# Nanobody variants against a Marinimicrobia acyl-CoA thioesterase

The target was an acyl-CoA thioesterase from a Marinimicrobia bacterium, possibly a single domain of the protein. The site comprised its N-terminal strand and two helices, with their adjoining loops.

Target sequence: MISIDHSVRVIYGHTDMMGRVYYGRYFEYFESARAQFLRELGLPYGEIEESGVYIPVIESHCEYRQGATYDDLLTIRTMIRHVPKSRMKIEYDVLLRGDDTLVATGHTVHTFMNRQGSAVRPPKVLLSLLNSQLNSCE

Starting nanobody (VHH) sequence: QLQLVESGGGLVQAGGSLRLSCTASGSTGNMGWFRQGPGKEREFVAVILPDGDDTYYVDSVKGRFTISRDNAKNTLYLQMNSLKSEDTAVYYCAARSLSGNRLWAYWGKGTRVTVSS

Predicted complex (target, then binder):
């Protein structure tokens, strides 16, 4: 497994009438953390897309364990367990910074697609970077 | 526990060259260079894999920068040629641990590069 932690601070605009983060906002936190993961891997979204490959989300899932509120500092832990074949699964834990209380958990599943909308294999550079990182865990 | 120490930063005129070094106190997995320009977030520059000489660069440095490593010395290098003012940044060495889950487990304190025009 490989992981990156990404910090997000809850703002007023993210909360609902109950003073908790609106449930749909967690998918935006996942996207922000996933983008940071790819950036730190060395292959930001923009470079993948310039190569003619898109990585659309085909499934998203979130389980809510506790509410987060305004000005909470969240750690979004983004995790990849396996080198993708045809699909890429990315897992997320949302933690309160400080005591690591689990706020939410989830995942996204991605496919690989060319500009014409046809399924393609994952980019070779992505597979090489992920394979190297996952295989260096001895 | 693992220590990374960068060196080789300094002031250089545009079009010039610098070579950065980073010495690790022990063996590592992948190693890489990141940089942080004034008022910017830290960004990826290059990565090198342990045993394949496989490298990847951000587009803005391709053809100008070369990453290399000497595993016998636990040392990472960045040869920077044809430097531009936009290359001005603090450059950080980063390393993957051999046994951890974190993508970049170790970071150096950075070395400053200033490119004058």
């Amino acid at each position: 497994m490989i992981s990156i932690d990404h910090s997000v601070r809850v703002i007023y605009g993210h909360t609902d009438m109950m003073g908790r983060v609106y449930y749909g906002r967690y998918f935006e936190y996942f996207e922000s953390a996933r983008a940071q993961f790819l950036r730190e891997l060395g292959l930001p979204y923009g470079e993948i897309e310039e190569s003619g490959v898109y990585i659309p989300v085909i499934e998203s899932h979130c389980e809510y364990r506790q509410g987060a509120t305004y000005d909470d500092l969240l750690t979004i832990r983004t995790m990849i367990r396996h080198v993708p074949k045809s699909r890429m699964k990315i897992e997320y834990d949302v933690l309160l910074r400080g005591d690591d209380t689990l706020v939410a958990t989830g995942h996204t599943v991605h496919t690989f697609m060319n500009r014409q909308g046809s399924a393609v294999r994952p980019p070779k550079v992505l597979l090489s970077l992920l394979n190297s990182q996952l295989n260096s865990c001895e | 526990q693992l220590q990374l120490v960068e060196s080789g930063g300094g002031l250089v005129q545009a079009g010039g060259s610098l070579r950065l070094s980073c010495t690790a106190s022990g063996s590592t997995g992948n190693m890489g260079w990141f940089r942080q320009g004034p008022g910017k977030e830290r960004e990826f520059v290059a990565v090198i894999l342990p045993d394949g000489d496989d490298t990847y660069y951000v587009d803005s440095v391709k053809g100008r920068f070369t990453i290399s490593r000497d595993n016998a010395k636990n040392t990472l290098y960045l040869q920077m040629n044809s430097l531009k003012s936009e290359d001005t940044a603090v450059y950080y060495c980063a390393a993957r641990s051999l046994s951890g889950n974190r993508l970049w487990a170790y970071w150096g304190k950075g070395t400053r590069v200033t490119v004058s025009s």

Numbering runs sequentially along each chain and follows no antibody scheme. On the target, the strand held I2, S3 and I4, one helix presented E40 and L41 just before loop residue G42, and the C-terminal helix offered V125, S128, L129, S132 and Q133.

All structures and binding outcomes here were predicted by a computer model of the interface, not measured. Each round was built on and compared with the best design so far, called the template.

## 1. Positions 49 and 102

The binder mutations L to H at position 49 and R to L at position 102 were strongly favored by the calculation. In CDR2, L49 had rested on target S132, whereas H49 lay against S136. In CDR3, R102 had formed a salt bridge with target D5, and L102 exchanged it for nonpolar contact with I4.

Covering a hydrophobic side chain may have been worth more than the ion pair, but neither mutation was tested alone. Both entered the template.

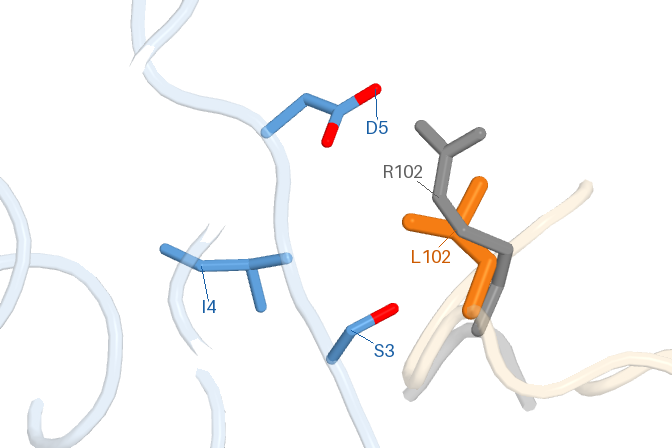
R to L at binder position 102 beside target S3, I4 and D5, with the old side chain gray, the new one orange and target residues blue. Only one of the repeated predictions is pictured each time, with dashes for its possible hydrogen bonds; only those that persist from model to model count as bonds in the text.

## 2. Position 49

With H to Y at position 49, the modelled interface deteriorated sharply. H49 had touched target S136, but the variant could not be placed reliably on the target. The longer tyrosine may not have fitted beside the end of the C-terminal helix. The template kept H49.

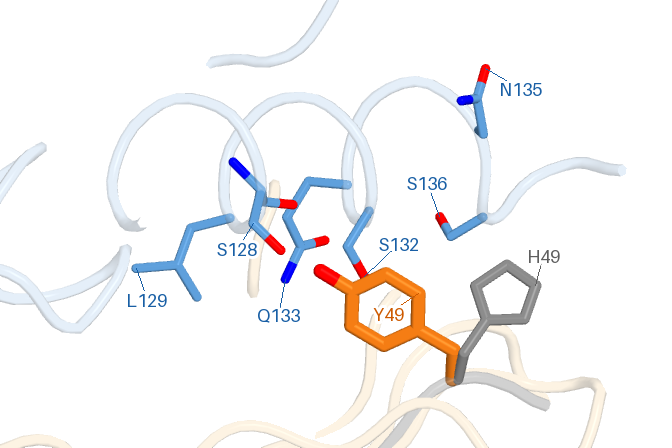
H to Y at position 49, overlaid on the template pose near target S132, Q133 and S136.

## 3. Positions 49 and 54

H to L at position 49, together with D to F at position 54, improved the modelled interface. The restored leucine moved the contact from target S136 back to S132. Also in CDR2, D54 had lacked a stable partner, while F54 lay across target S128, L129 and S132. Elsewhere, binder F44 gained contact with target L41, and binder N30 shifted its hydrogen bond with target S132 to that residue's backbone.

A phenyl ring can cover a helix surface without the cost of burying a charge, a plausible reason for the gain, although the mutations were not separated. Both were carried forward alongside L102.

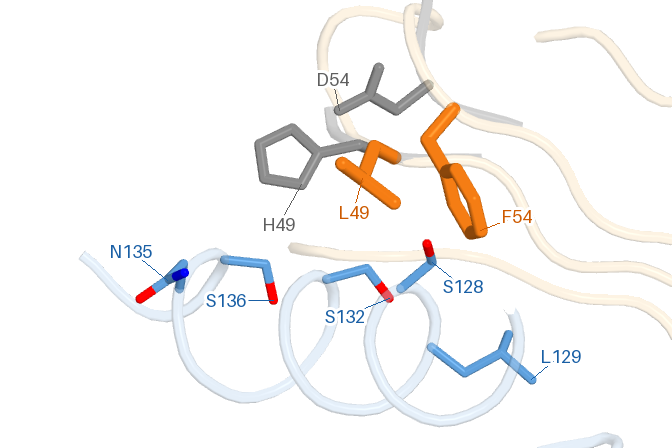
D to F at position 54 and H to L at position 49, with target S128, L129, S132 and S136.

## 4. Positions 103 and 104

L to S at position 103 and W to H at position 104 were heavily disfavored, leaving no dependable pose. In the template, L103 of CDR3 made a main-chain hydrogen bond with the backbone of target S3 and nestled among I4, E40, L41 and Q133. Its neighbor W104 hydrogen-bonded to the backbone of target E40.

L103 thus linked the strand and both helices, and a small polar serine probably could not fill that junction, though the histidine may have been just as harmful. Neither was kept.

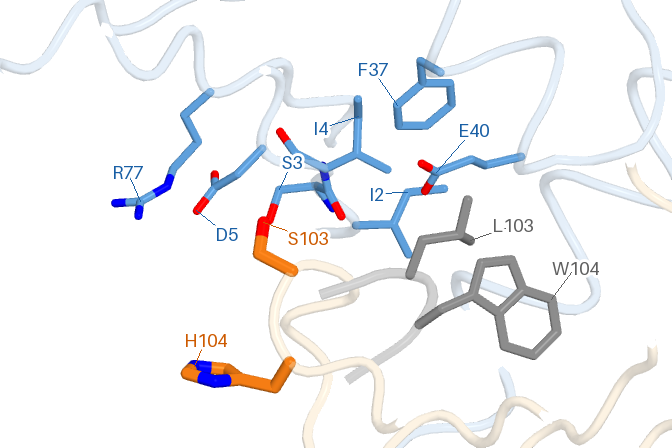
L to S at position 103 and W to H at position 104, overlaid on the template pose near target S3, I4, F37 and E40.

## 5. Position 96

After R to T at position 96, the modelled interface deteriorated greatly. This CDR3 arginine had hydrogen-bonded to the backbones of target M1 and Q133 and to the Q133 side chain, while leaning on I2. The variant had no reliable placement, presumably because threonine lacks the reach and the multiple hydrogen-bond donors of arginine. R96 stayed.

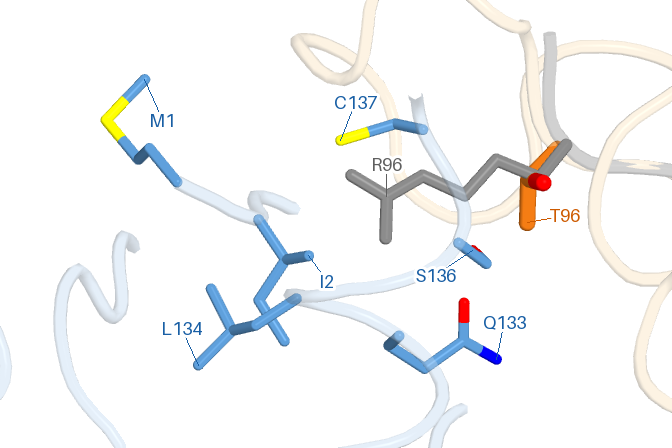
R to T at position 96, overlaid on the template pose near target M1, I2 and Q133.

## 6. Positions 54 and 96

Pairing F to D at position 54 with R to W at position 96 was strongly disfavored by the calculation, and no convincing complex emerged. The first mutation removed the ring that had covered target S128, L129 and S132. The second put a rigid indole where a flexible arginine had bonded to target M1 and Q133. Either could have contributed, and both were dropped.

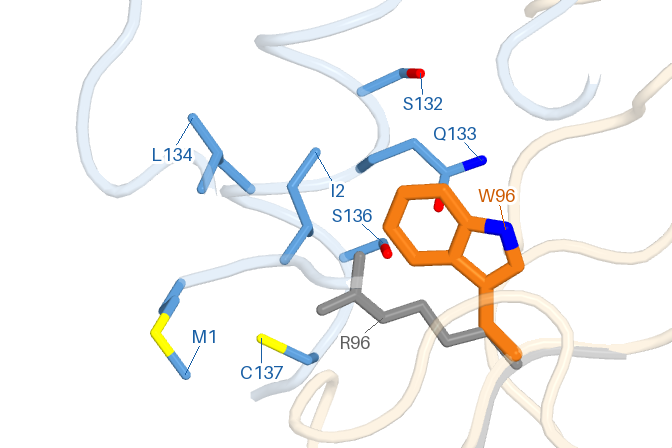
R to W at position 96, overlaid on the template pose near target M1, I2 and Q133.

## 7. Positions 98 and 103

L to Y at position 98 and L to F at position 103 caused a large deterioration in the modelled interface. In CDR3, L98 had only grazed target C137, and Y98 found no lasting contact. F103 retained the backbone bond to target S3 and the packing against I4, L41 and Q133, but lost E40 and picked up I2.

Further away, binder Y56 left target L129 for G42, and binder N30 lost its bond to the S132 backbone. This suggested that the larger ring had nudged the nanobody off its seat on the C-terminal helix, though Y98 could not be ruled out. The template was unchanged.

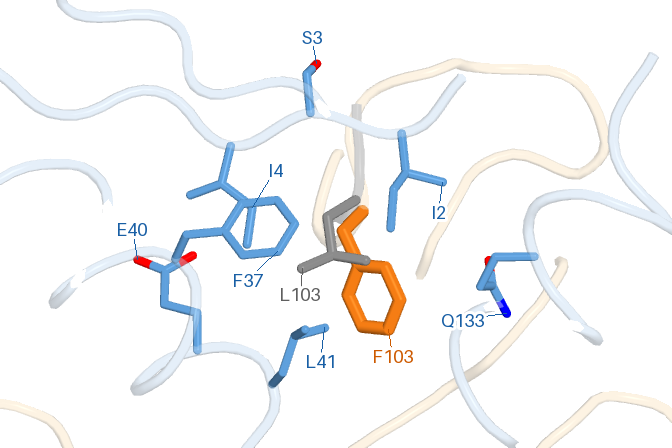
L to F at position 103 among target I2, S3, I4, L41 and Q133.

## 8. Position 29

G to A at position 29 left the modelled interface essentially unchanged. The CDR1 glycine had no consistent contact, and alanine merely brushed target S136. An extra methyl group at the rim seemed to be tolerated without adding anything useful, so G29 remained.

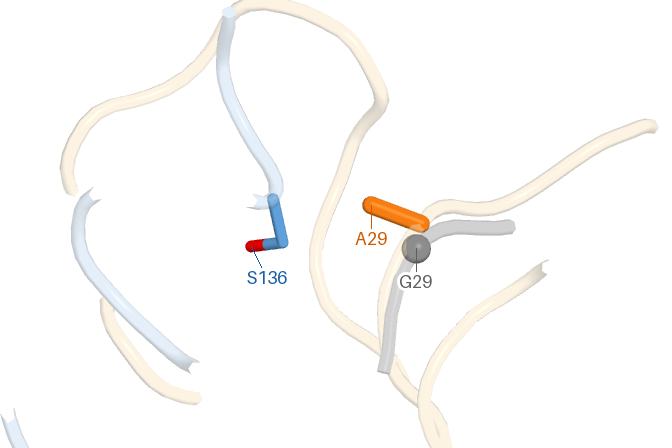
G to A at position 29 beside target S136.

## 9. Positions 30 and 101

The mutations N to Y at position 30 and N to I at position 101 were disfavored by a wide margin, with no trustworthy pose. N30 in CDR1 had hydrogen-bonded to target Q133 and the S132 backbone. N101 in CDR3 had rested on target M1 and paired with S3, backbone to backbone.

Tyrosine may have been too bulky for the first, polar spot, or branched isoleucine may have disturbed the loop at the second. Neither was adopted.

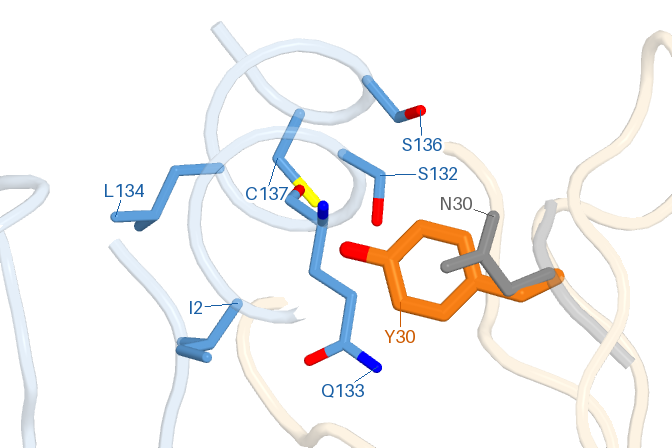
N to Y at position 30 near target S132, Q133 and S136.

## 10. Position 53

With D to T at position 53, the modelled interface improved. Neither residue made persistent contact with the target, so the contacts did not explain the result. Removing a charge or altering the shape of CDR2 next to binder F54 might have helped indirectly. T53 joined the template.

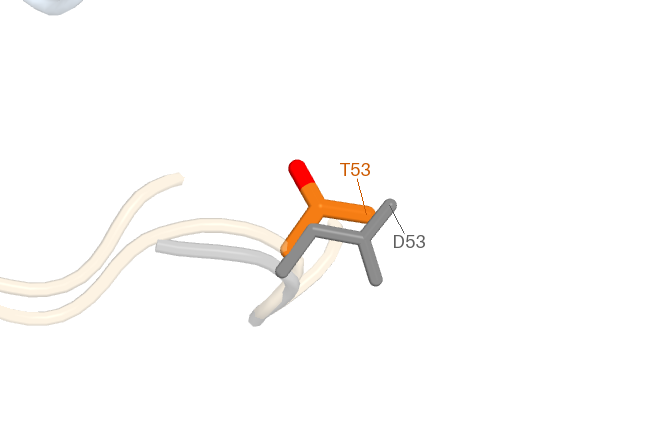
D to T at position 53, with no target residue near enough to be drawn.

## 11. Positions 96 and 99

R to T at position 96, this time with S to E at position 99, was heavily disfavored. In this template, R96 bonded to both the backbone and side chain of target Q133, while S99, further along CDR3, had no regular partner. The variant could not be positioned with confidence and was set aside. Threonine alone had done the same in round 5, so little could be inferred about the glutamate.

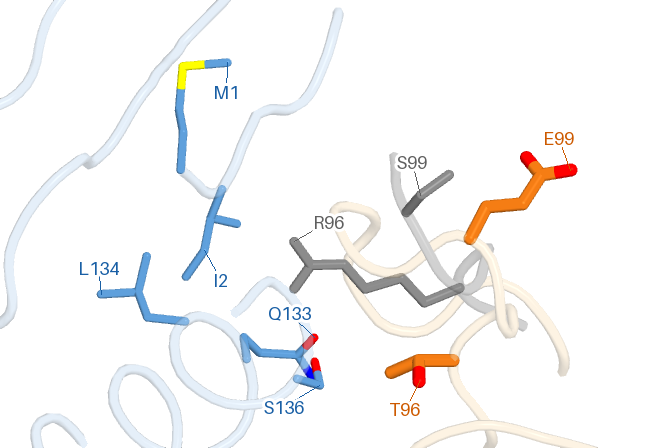
R to T at position 96 and S to E at position 99, with target M1, I2 and Q133.

## 12. Position 104

W to H at position 104 made the modelled interface deteriorate severely, and no credible pose remained. W104 had hydrogen-bonded to the backbone of target E40. Histidine also carries a ring NH, so the reach and bulk of the indole probably mattered as well as its ability to donate a bond. This mutation alone might have accounted for round 4. W104 was retained.

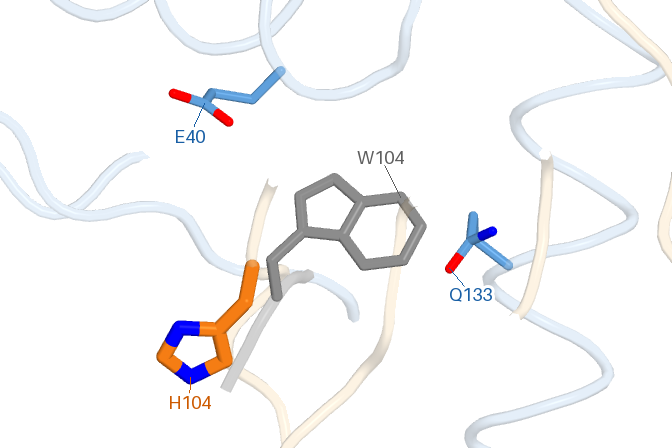
W to H at position 104 near target E40 and Q133.

## 13. Position 103

L to Y at position 103 was strongly disfavored by the calculation. Leucine had bonded to the target S3 backbone and filled the space among I4, E40, L41 and Q133, whereas the tyrosine variant found no settled arrangement. Together with round 7, this pointed to a pocket too tight for an aromatic ring, with a buried hydroxyl as a possible further cost. L103 stayed.

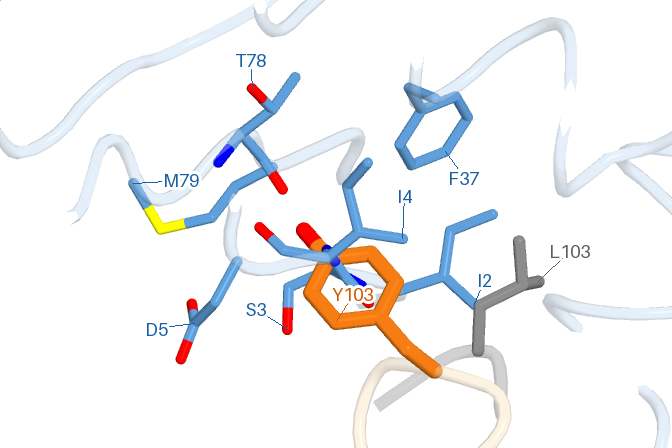
L to Y at position 103, overlaid on the template pose near target I2, S3, I4 and F37.

## 14. Positions 56 and 104

Following Y to W at position 56 and W to S at position 104, the modelled interface deteriorated greatly and the pose became uncertain. Y56, just beyond CDR2, had lain against target V125 and L129. Serine was probably too short to replace the bond from W104 to the target E40 backbone. Since position 104 was already sensitive, the effect of W56 could not be judged. Both mutations were discarded.

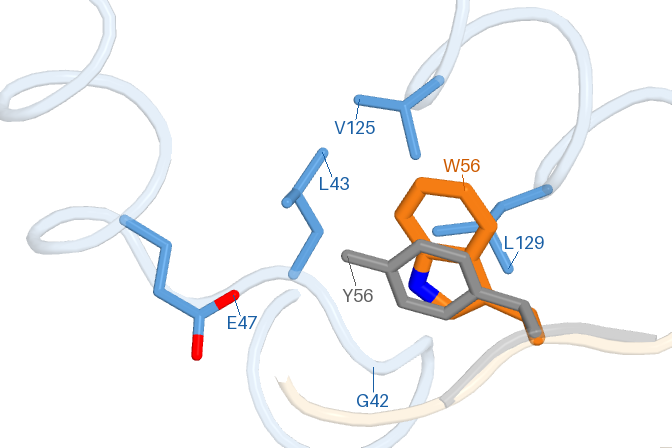
Y to W at position 56, overlaid on the template pose near target G42, V125 and L129.

## 15. Position 56

Y to R at position 56 was sharply disfavored. Arginine kept the contact with target L129 and lost V125, while adding a salt bridge to E47 and both packing and a backbone hydrogen bond at G42. Meanwhile, binder F44 lost target L41, and binder D59 came close to the similarly charged target E50.

The new polar bonds apparently did not repay the lost hydrophobic packing and the added repulsion. The template kept Y56.

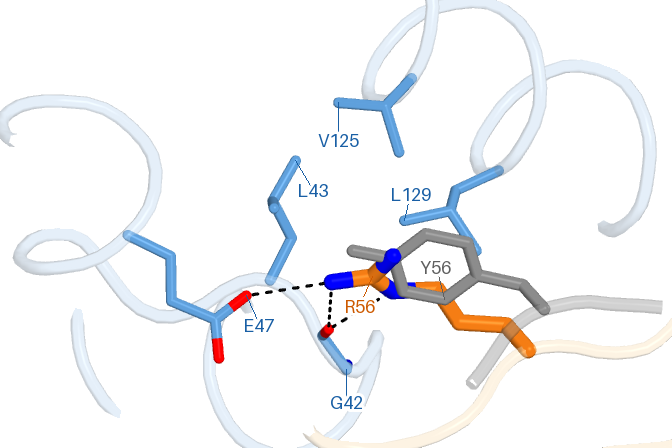
Y to R at position 56 among target G42, E47, V125 and L129.

## 16. Position 96

R to F at position 96 brought a steep deterioration in the modelled interface, with no reliable complex. A phenyl ring cannot make the hydrogen bonds that arginine had formed with target Q133. With both small polar and large aromatic replacements disfavored, the position appeared to need a long, flexible donor. R96 remained.

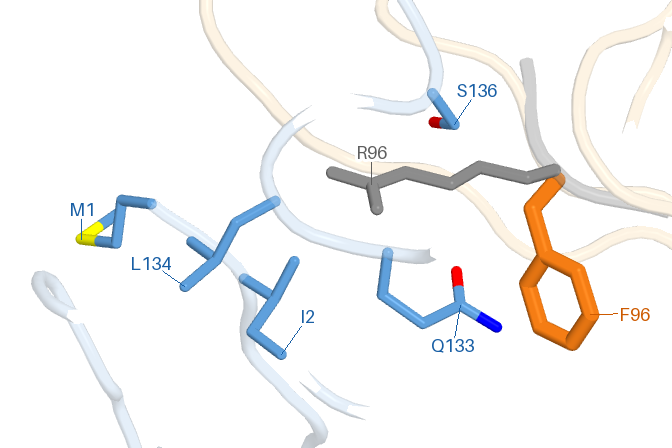
R to F at position 96, overlaid on the template pose near target M1, I2 and Q133.

## 17. Positions 96 and 104

R to V at position 96 and W to R at position 104 were strongly disfavored, and the nanobody had no well-defined placement. Valine offered no side-chain donor for target Q133. Arginine could in principle have bonded to the target E40 backbone as W104 had, but it lacks the broad, rigid ring. The two effects could not be separated, and neither mutation was kept.

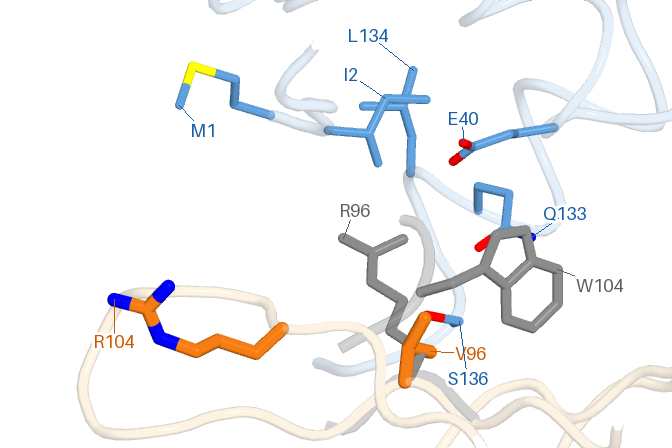
R to V at position 96 and W to R at position 104, overlaid on the template pose near target I2, E40 and Q133.

## 18. Positions 30 and 101

With N to H at position 30 and N to L at position 101, the modelled interface deteriorated, though less drastically than in round 9. H30 preserved the bond to the target S132 backbone, but only rested against Q133, where asparagine had hydrogen-bonded. L101 retained both the M1 contact and the backbone pairing with target S3. The missing Q133 bond was a plausible cause, although it was not isolated. The template stood.

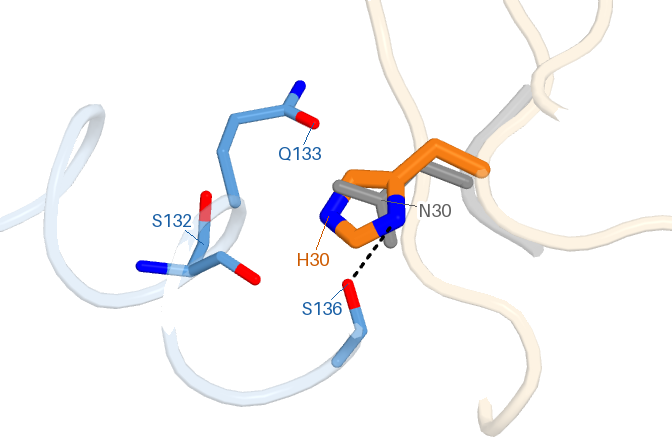
N to H at position 30 beside target S132, Q133 and S136.

## The resulting design

The best design overall came from round 10 and was strongly favored over the start by the calculation, with a confidently predicted interface. It carried D to T at position 53, D to F at position 54 and R to L at position 102.

Final sequence: QLQLVESGGGLVQAGGSLRLSCTASGSTGNMGWFRQGPGKEREFVAVILPDGTFTYYVDSVKGRFTISRDNAKNTLYLQMNSLKSEDTAVYYCAARSLSGNLLWAYWGKGTRVTVSS

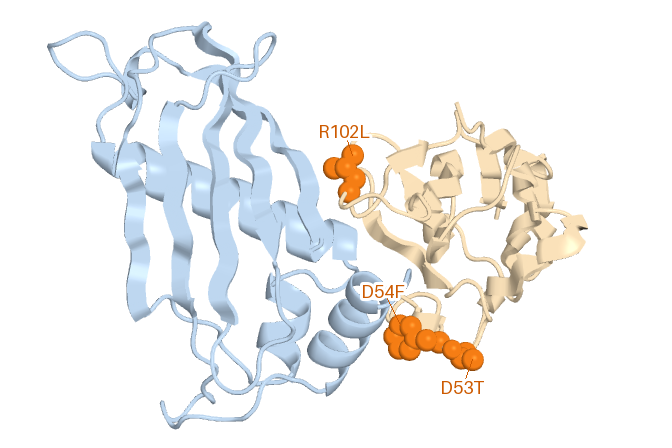
The whole final complex, with the target pale blue, the binder pale orange and side chains that differ from the start as orange spheres.

## What this target wants from a binder

The predictions favored a CDR3 that paired with the backbone of target S3 through binder positions 101 and 103, with leucine at 103 filling the junction of strand and helices. Around it, they favored tryptophan at 104 for the target E40 backbone, and arginine at 96 and probably asparagine at 30 for hydrogen bonds to target Q133.

Along the target's C-terminal helix, the preferred binder offered nonpolar and aromatic surface, with L49, F54 and Y56 covering the face from V125 to S132. Framework residues F34 and F44 lay against target E40 to G42. Threonine was favored over aspartate at binder position 53 without direct contact. L102 arrived in a favored pair, although its contact with target I4 was not evident in the final model.

The calculations argued against aromatic rings at 103, short or aromatic residues at 96, replacing the indole at 104, and tyrosine at 49. They also disfavored trading the hydrophobic packing of Y56 for a salt bridge.